# Reading an Antibody Interface Through Its Changes

At the center of this site is a tyrosine that both antibody chains touch. Around it, strands display several glutamates beside small greasy patches, so a binder must satisfy negative charge and cover hydrophobic surface at once.

The target is a DUF4926 domain-containing protein from an unclassified Chamaesiphon. The binder is an antibody Fv, with heavy chain (HC) and light chain (LC) each numbered sequentially from its first residue.

Target sequence: MKNPELFDVIELLIDLPAHSLCAGDRGAICEEYGNSQYEVEFTNSDGESIALVALSIDSFVIVWRSASKTWVPIAEKIQAILSALPEDNLSKVFEFARSVHNERISA

Starting binder: VH: EVQLVESGGGLMRPGGSLKLSCAASGFTINDYAMSWVRQTPEKRLEWVAYIFRGRNNKYYADTEKGRFTISRDNAKNTLYLQLSSLKIEDTAMYYCVRQQKYGPIYYYWGQGTSVTVSS VL: DIKMTQSPSSMYASLGERVTFTCKASQDINDYLSWFQQRPGKSPKTLIYRATNLIDGVPSRFSGSGSGQDYSLTISSLEYEDMGVYFCLQSYAGPYTFGGGTKLELK

Modelled complex:
Amino acid sequence: MKNPELFDVIELLIDLPAHSLCAGDRGAICEEYGNSQYEVEFTNSDGESIALVALSIDSFVIVWRSASKTWVPIAEKIQAILSALPEDNLSKVFEFARSVHNERISA
Amino acid sequence: EVQLVESGGGLMRPGGSLKLSCAASGFTINDYAMSWVRQTPEKRLEWVAYIFRGRNNKYYADTEKGRFTISRDNAKNTLYLQLSSLKIEDTAMYYCVRQQKYGPIYYYWGQGTSVTVSS
Amino acid sequence: DIKMTQSPSSMYASLGERVTFTCKASQDINDYLSWFQQRPGKSPKTLIYRATNLIDGVPSRFSGSGSGQDYSLTISSLEYEDMGVYFCLQSYAGPYTFGGGTKLELK
């Protein structure tokens, strides 16, 4: 997955309770610090800034690319998350994916 | 070289309005995150407002009051802070601050402009 | 808001002494801590960023340490020009917040 760039939209993979933010909340890259560190602005539904937080690349996944103005497909987001997981966690994901597959067939 | 020169401070009464300016030279103001920071007579430092590089998004420390507005004019290479409904506690030295574009997180400070609010 | 508590509020020290100031954050700030020196009548000047990184041109007698919530600034051998007030700043999350300062005076 390409490195995050200025103005890309990201989605949190972690909770940030001190800022009333949860995994799944979205923000925009507003500063690049190097060493896979970024400043992210989070906004409410009205576009008002509600939080400004420095985050490691490991804390989020890119959902929208500013340079190409394209949404990242869900399969690429999943691949990005999986590429950082250790083998034990990948095994858990495989078991869940197999379970979801069985439910689709049974339905 | 990089220079930040603040102006527009003065003596004001409560309820008044004032617009501070920060003339930037040696760099393009839109390429950097810019802030206003104030220092009270008690020497406490307070981050007041932040404007994002390359966009007009803004972040304020005092969101409940809505009395301050940060802005920039890229054609004049100048940062502004509009102070409205001034209070005695707004008395401070106001500094224009530029954050580094990439890499090290460090700050370039202007010399400050003084705002005094007194009855 | 993240509260930054500096200790001590003031200190007297002799030339050549080793002095240490502390800064405690109300939550983990992931080393997003800067140290500033403010000499009398002057604006603040950055000494250290990301807790431990010395700004070019700052004398090597200055060093930063710490992680998480607890950070320190040390001057290994105090010199006359080191008089002033020292501030810490967290830039982990907005609003960025300063400590209350440590005033350093010569005996």

All structures and outcomes here are computed, not measured; no experiment has checked any of these effects.

That tyrosine is target Y33, met by HC I105 and LC Y32. HC R53 forms a salt bridge with target E31, HC F52 covers target C30, E41 and L52, and LC Y92 lies against target V53 and A54. Each candidate below alters the running best, which at first is the starting binder.

## HC I105R with LC S91H

Does combining HC I105R with LC S91H make the binder–target association less stable?

Prediction: Yes, the association becomes less stable, and the running best stays. HC I105, in CDR-H3, rests on target Y33; LC S91, in CDR-L3, only grazes A54. Neither new side chain has a reliable modelled placement. Trading a greasy side chain for a charged one beside Y33 may contribute, but the two changes are not separated.

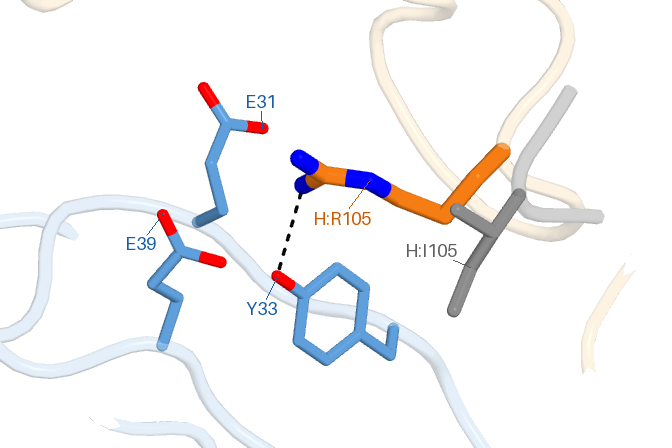
HC I105R near target E31, Y33 and E39, with the old side chain gray, the new one orange and target residues blue. Dashes in these pictures mark polar contacts in a single prediction; the text counts only contacts that most of the models share.

## HC R53P with LC Y92F

With respect to the target, would you kindly let me know whether the HC R53P, LC Y92F variant is predicted to be an improvement on the running best?

Prediction: No, a step backward; it is not carried forward. In CDR-H2, R53 touches target L6 and pairs its charge with E31. In CDR-L3, Y92 covers V53 and A54 and shares a backbone-to-backbone hydrogen bond with A54. The replacements' contacts cannot be read confidently. Proline cannot supply arginine's charge, a likely cost, though the blame may be shared.

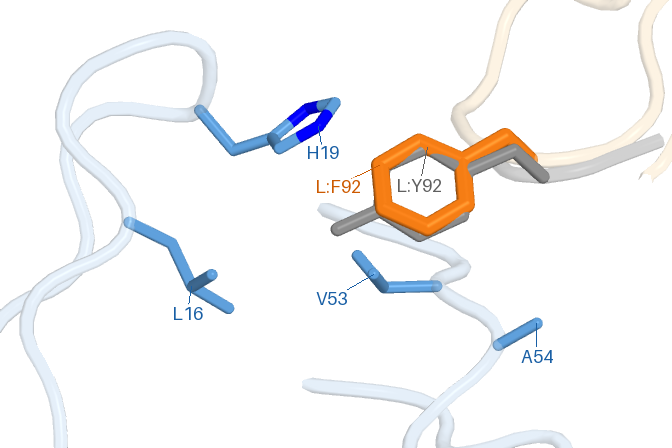
LC Y92F laid onto the earlier design's pose, near target L16, H19, V53 and A54.

## HC R53V

Is this binder a worse binder after HC R53V than the running best is?

Prediction: Yes, it binds worse, and the running best is unchanged. This change stands alone. R53 reaches target L6 and E31, with a salt bridge to E31; valine's placement is uncertain. Valine is uncharged, so losing the attraction to E31 is the likely reason.

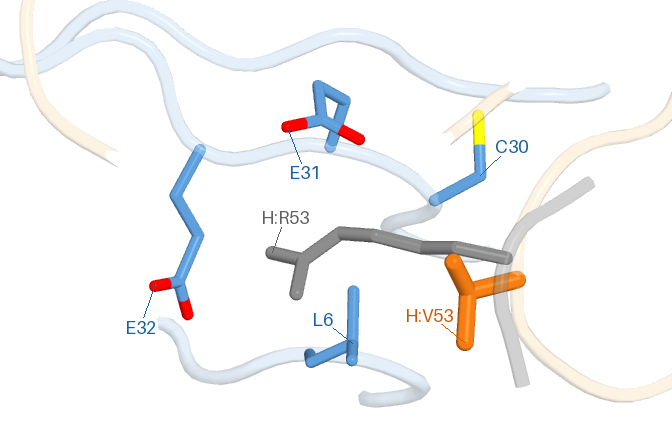
HC R53V laid onto the earlier design's pose, near target L6, C30, E31 and E32.

## LC Q27M with LC Y32L

Would you expect LC Q27M plus LC Y32L to help this binder engage the target?

Prediction: Yes, it should help, and this candidate becomes the running best. Both positions are in CDR-L1. Q27 merely brushes target A18 and H19, whereas M27 rests on A18. Y32 contacts Y33 and A54 and hydrogen-bonds to Q37; L32 keeps Y33, touches Q37 and gives up that bond. Nearby, the LC R50 side chain gains hydrogen bonds to Q37 and the backbone of Y33, plus contact with N35. These gains may outweigh the loss, but neither change can claim them alone.

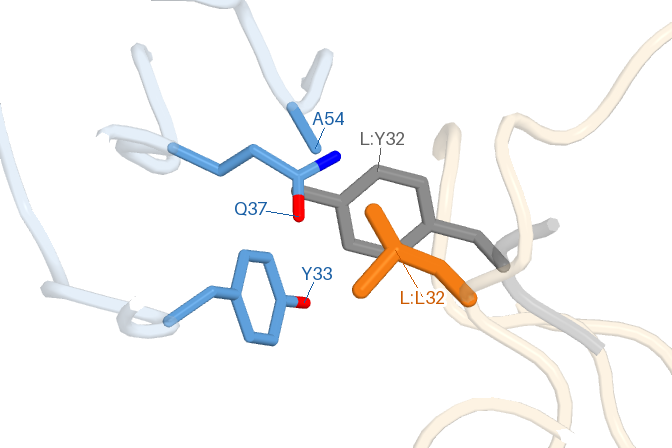
LC Y32L near target Y33, Q37 and A54.

## HC Y102H

Does HC Y102H bring about stronger binding than that of the running best?

Prediction: Yes, stronger binding results, and H102 is carried forward. In CDR-H3, Y102 lays its side chain against target E32. With histidine, the listed contact is instead a backbone-to-backbone hydrogen bond with E32. The smaller ring may permit this closer backbone pairing, but the contacts do not prove it.

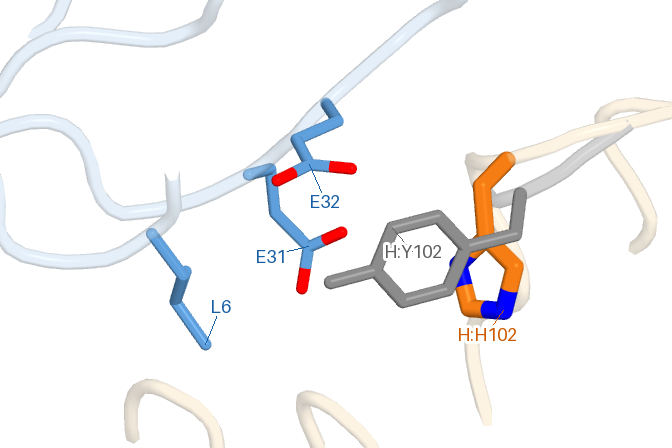
HC Y102H near target L6, E31 and E32.

## HC G54M with HC R55Y

Summarise the predicted binding consequence of the HC G54M, HC R55Y variant for the target.

Prediction: Much reduced binding; the running best stays. Both positions are in CDR-H2. G54 lightly touches target F7, while R55 covers F7 and, in the running best, forms a salt bridge with E41. Neither replacement is placed confidently. Tyrosine lacks the positive charge that E41 attracts, a plausible part of the loss, but methionine's share is unknown.

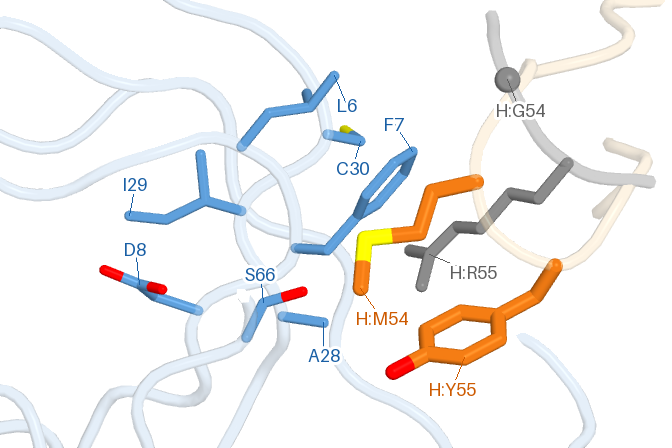
HC G54M and R55Y laid onto the earlier design's pose, near target L6, F7, D8, A28, I29, C30 and S66.

## LC L32E

Does LC L32E make the binder–target association less stable?

Prediction: Yes, much less stable, so L32 remains. In the running best, this CDR-L1 leucine rests on target Y33. Glutamate has no dependable modelled contact. Putting a charge where a greasy side chain meets an aromatic one is the likely problem.

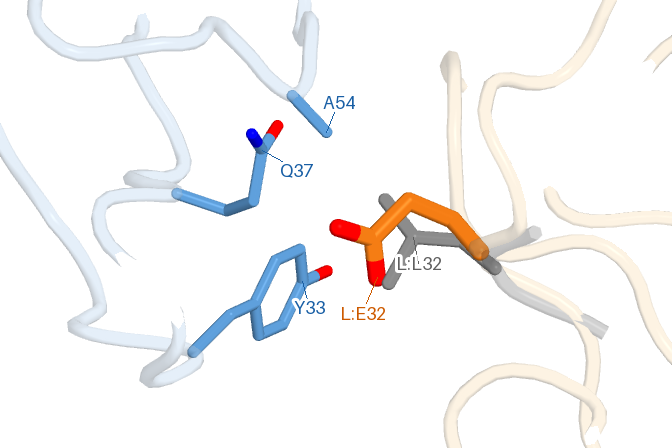
LC L32E near target Y33, Q37 and A54.

## HC R53Y

With respect to the target, would you kindly let me know whether the HC R53Y variant is predicted to be an improvement on the running best?

Prediction: No, a large step backward, and R53 stays. Arginine's contacts with target L6 and E31, including the salt bridge, have no confident replacement. Tyrosine is large and polar but uncharged, so size alone apparently does not make up for the missing positive charge.

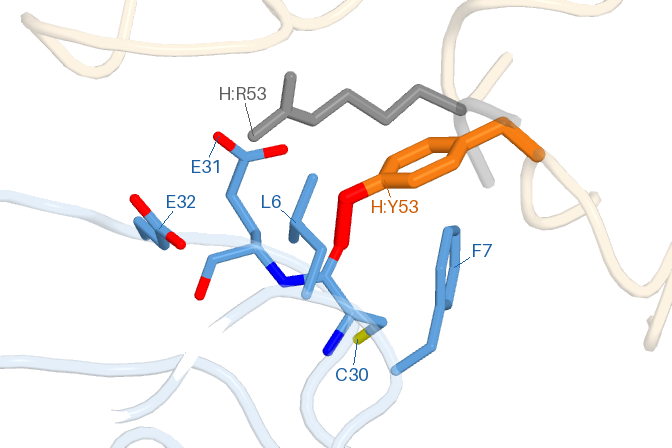
HC R53Y near target L6, F7, C30, E31 and E32.

## HC H102K with LC L32Y

Is this binder a worse binder after HC H102K and LC L32Y than the running best is?

Prediction: Yes, it binds worse; neither change is kept. K102 loses the backbone pairing with target E32 and only skims E31 and E32. Y32 regains contact with Y33 and A54 and a hydrogen bond to Q37. Yet Y33 loses two hydrogen bonds, one from the LC R50 side chain and one from the LC S91 backbone. Those losses may outweigh the gains, with the responsibility undivided.

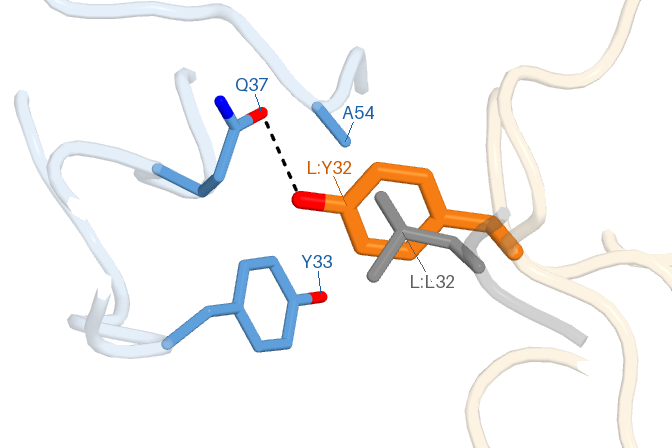
LC L32Y near target Y33, Q37 and A54.

## LC G94Y

Would you expect LC G94Y to help this binder engage the target?

Prediction: No, it should hinder engagement severely, and G94 stays. This CDR-L3 glycine shares a backbone-to-backbone hydrogen bond with target L52. That bond is not confidently retained with tyrosine. A bulky side chain where there was none probably disturbs the close approach.

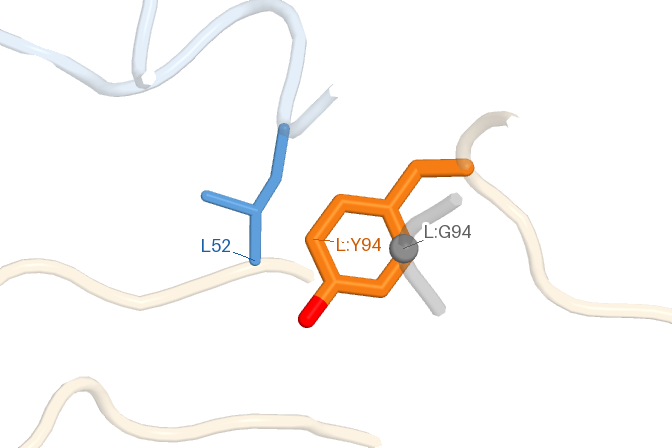
LC G94Y near target L52.

## HC F52N with HC Y59W

Does HC F52N with HC Y59W bring about stronger binding than that of the running best?

Prediction: No, binding weakens greatly, and the running best holds. In CDR-H2, F52 covers target C30, E41 and L52, while Y59 covers S49 and L52. Neither replacement has a clear placement. Asparagine is smaller and more polar than phenylalanine, so lost greasy coverage is a reasonable suspect; tryptophan's effect cannot be isolated.

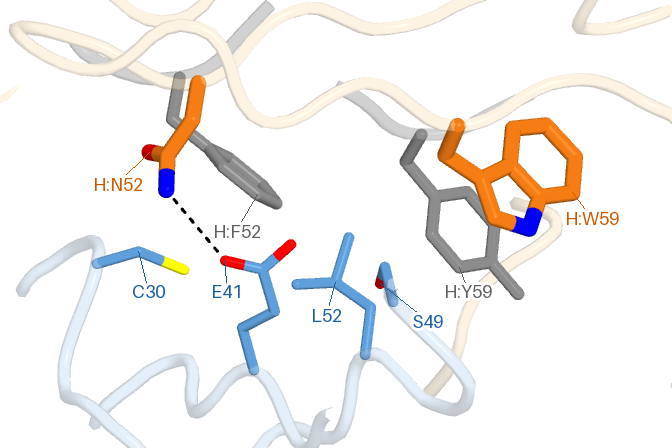
HC F52N and Y59W near target C30, E41, S49 and L52.

## HC F52L with HC R55T

Summarise the predicted binding consequence of the HC F52L, HC R55T variant for the target.

Prediction: Reduced binding; the running best stays. Leucine at HC 52 keeps target C30 and E41 but loses L52. T55 still touches F7, without the salt bridge to E41. LC L32 gains contact with Q37, while HC Y59 loses S49. Less coverage and a missing charge pair may both matter.

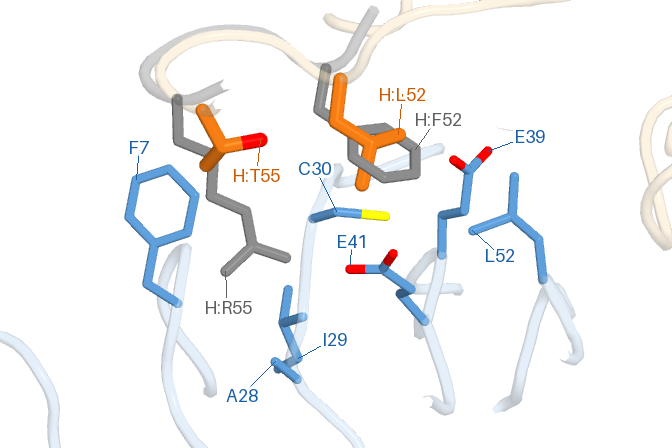
HC F52L and R55T near target F7, A28, I29, C30, E39, E41 and L52.

## HC Y50N with HC R53D

Does pairing HC Y50N with HC R53D make the binder–target association less stable?

Prediction: Yes, much less stable; both original residues remain. CDR-H2 Y50 hydrogen-bonds to target E39 and touches L52, while R53 pairs with E31. No new contact is confident. Aspartate would set negative charge near negative E31, a likely source of repulsion, though Y50N may also contribute.

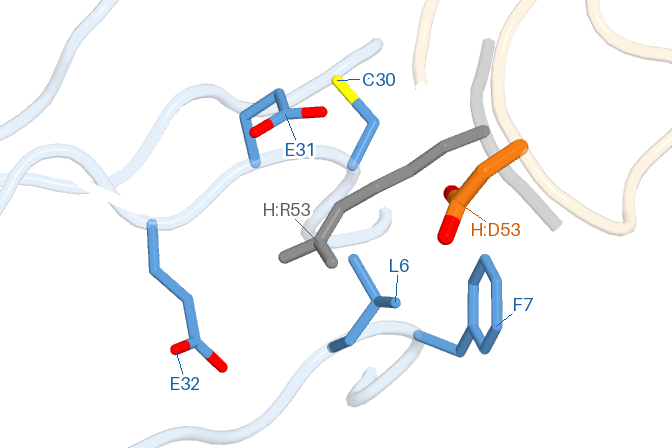
HC R53D laid onto the earlier design's pose, near target L6, F7, C30, E31 and E32.

## LC L32M with LC Y92P

With respect to the target, would you kindly let me know whether the LC L32M, LC Y92P variant is predicted to be an improvement on the running best?

Prediction: No, a large step backward, and it is dropped. L32 rests on target Y33; Y92 covers V53 and A54 and backbone-bonds to A54. Neither new residue is placed reliably. Proline lacks tyrosine's aromatic ring, which may matter more than swapping one greasy side chain for another, but the pair cannot settle that.

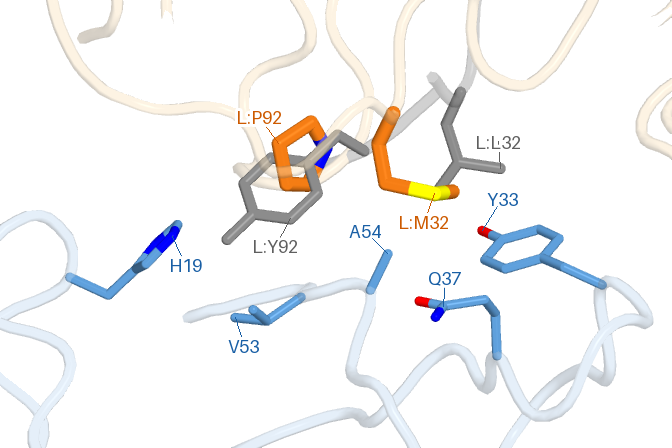
LC Y92P and L32M near target H19, Y33, Q37, V53 and A54.

## LC Y92E

Is this binder a worse binder after LC Y92E than the running best is?

Prediction: Yes, it binds worse, so Y92 stays. E92 keeps the backbone-to-backbone hydrogen bond with target A54, but its side chain no longer covers V53 and A54. HC N57 also loses its contact with E41. A charged side chain is a poor substitute for an aromatic one on this greasy patch, the likely reason.

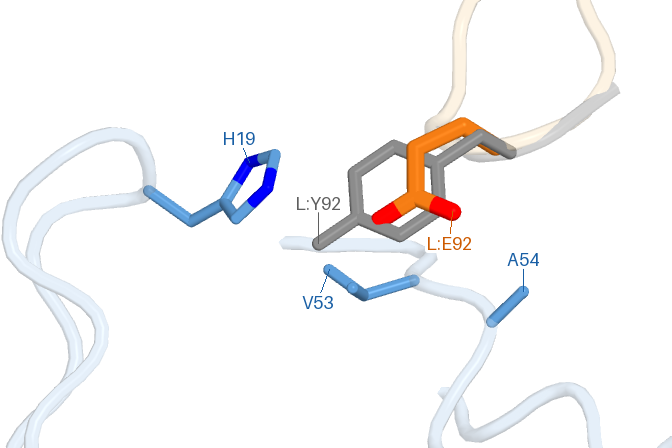
LC Y92E near target H19, V53 and A54.

## HC Y50F with HC F52N

Would you expect HC Y50F plus HC F52N to help this binder engage the target?

Prediction: No, it should hinder engagement severely; the running best is kept. Y50's hydrogen bond to target E39 and F52's cover over C30, E41 and L52 have no confident successors. Phenylalanine lacks the hydroxyl of tyrosine, and asparagine lacks an aromatic ring; either loss, or both, may be responsible.

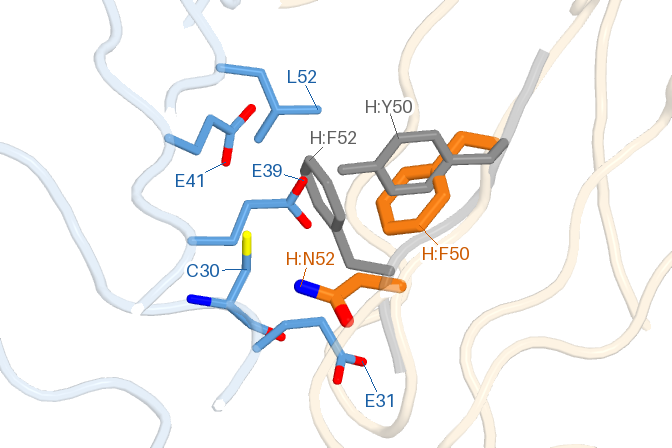
HC F52N and Y50F laid onto the earlier design's pose, near target C30, E31, E39, E41 and L52.

## HC F52L with LC Y92F

Does HC F52L with LC Y92F bring about stronger binding than that of the running best?

Prediction: No, binding weakens greatly, and neither change advances. L52 of HC keeps target C30 and E41 but loses target L52. F92 keeps the backbone pairing with A54 but loses side-chain contact with V53 and A54. The whole binding pose also shifts, so the decline cannot be pinned on one residue.

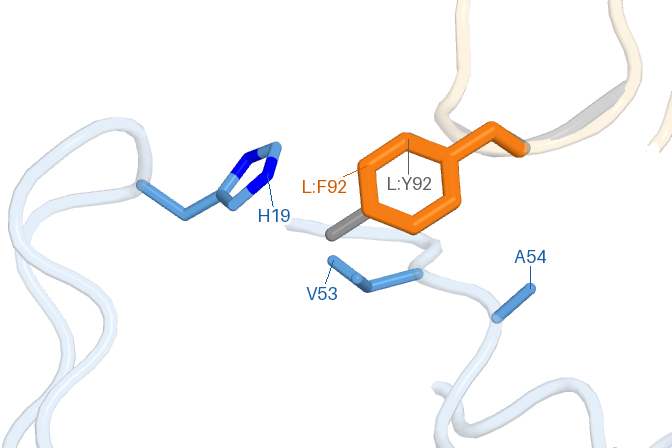
LC Y92F near target H19, V53 and A54.

## HC N57G with LC S91L

Summarise the predicted binding consequence of the HC N57G, LC S91L variant for the target.

Prediction: Enhanced binding; this candidate becomes the running best. G57 gives up N57's hydrogen bond and contact with target E41. L91 loses the S91 backbone hydrogen bond to Y33, leaving slight contact with Y33 and A54. Elsewhere, HC Y50 gains contact with E39 and LC N30 hydrogen-bonds to Q37. These mixed contacts do not clearly explain the gain, nor show which change drives it.

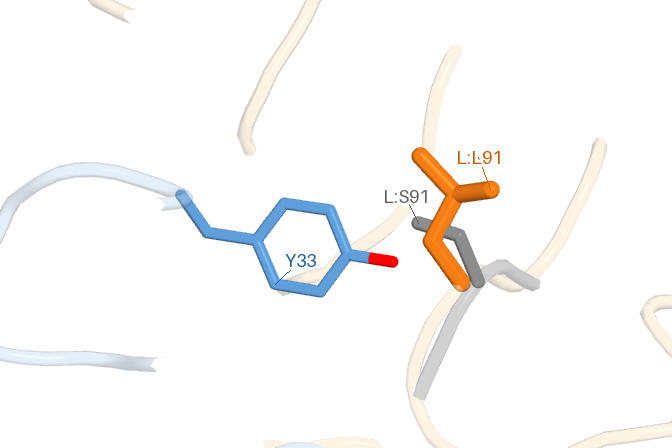
LC S91L near target Y33.

## The best design

The overall best combines LC Q27M, LC Y32L, HC Y102H, HC N57G and LC S91L. It is predicted to bind far better than the starting binder, with moderate confidence in its modelled interface.

Best binder: VH: EVQLVESGGGLMRPGGSLKLSCAASGFTINDYAMSWVRQTPEKRLEWVAYIFRGRNGKYYADTEKGRFTISRDNAKNTLYLQLSSLKIEDTAMYYCVRQQKHGPIYYYWGQGTSVTVSS VL: DIKMTQSPSSMYASLGERVTFTCKASMDINDLLSWFQQRPGKSPKTLIYRATNLIDGVPSRFSGSGSGQDYSLTISSLEYEDMGVYFCLQLYAGPYTFGGGTKLELK

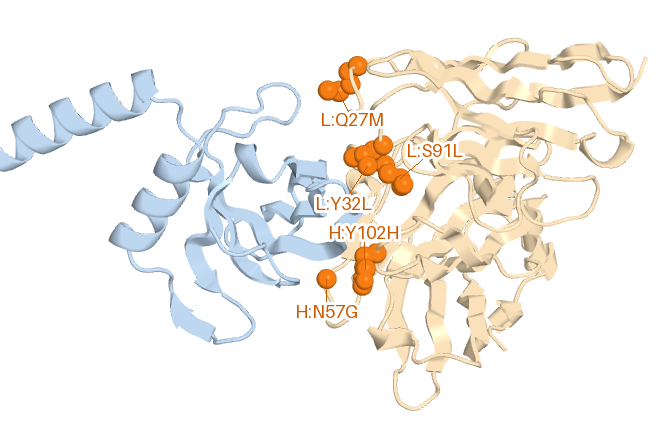
The whole final complex, with the target pale blue, the binder pale orange and side chains that differ from the start as orange spheres.

## What this target wants from a binder

The predictions favor positive charge at HC 53, facing target E31: valine and tyrosine each fail alone, and proline and aspartate fail in pairs. They also favor arginine at HC 55, near F7, though its replacements were only tried alongside other changes.

At HC 52, a large aromatic side chain seems best for covering C30, E41 and L52. At HC 50, tyrosine suits E39 and L52. Both lessons rest on paired changes.

On the light chain, tyrosine at 92 suits V53 and A54; glutamate alone is worse, while the case against phenylalanine and proline comes from pairs. Glycine at 94 is favored over bulky tyrosine beside L52. At 32, leucine suits Y33 and glutamate is strongly disfavored; the comparisons with tyrosine and methionine are less certain.

Histidine at HC 102 is favored over tyrosine near E32. The gain from HC G57 with LC L91 is best treated as a pair. Above all, the predictions advise against giving up HC R53's positive charge, placing negative charge at LC 32 or 92, or adding bulk at LC 94.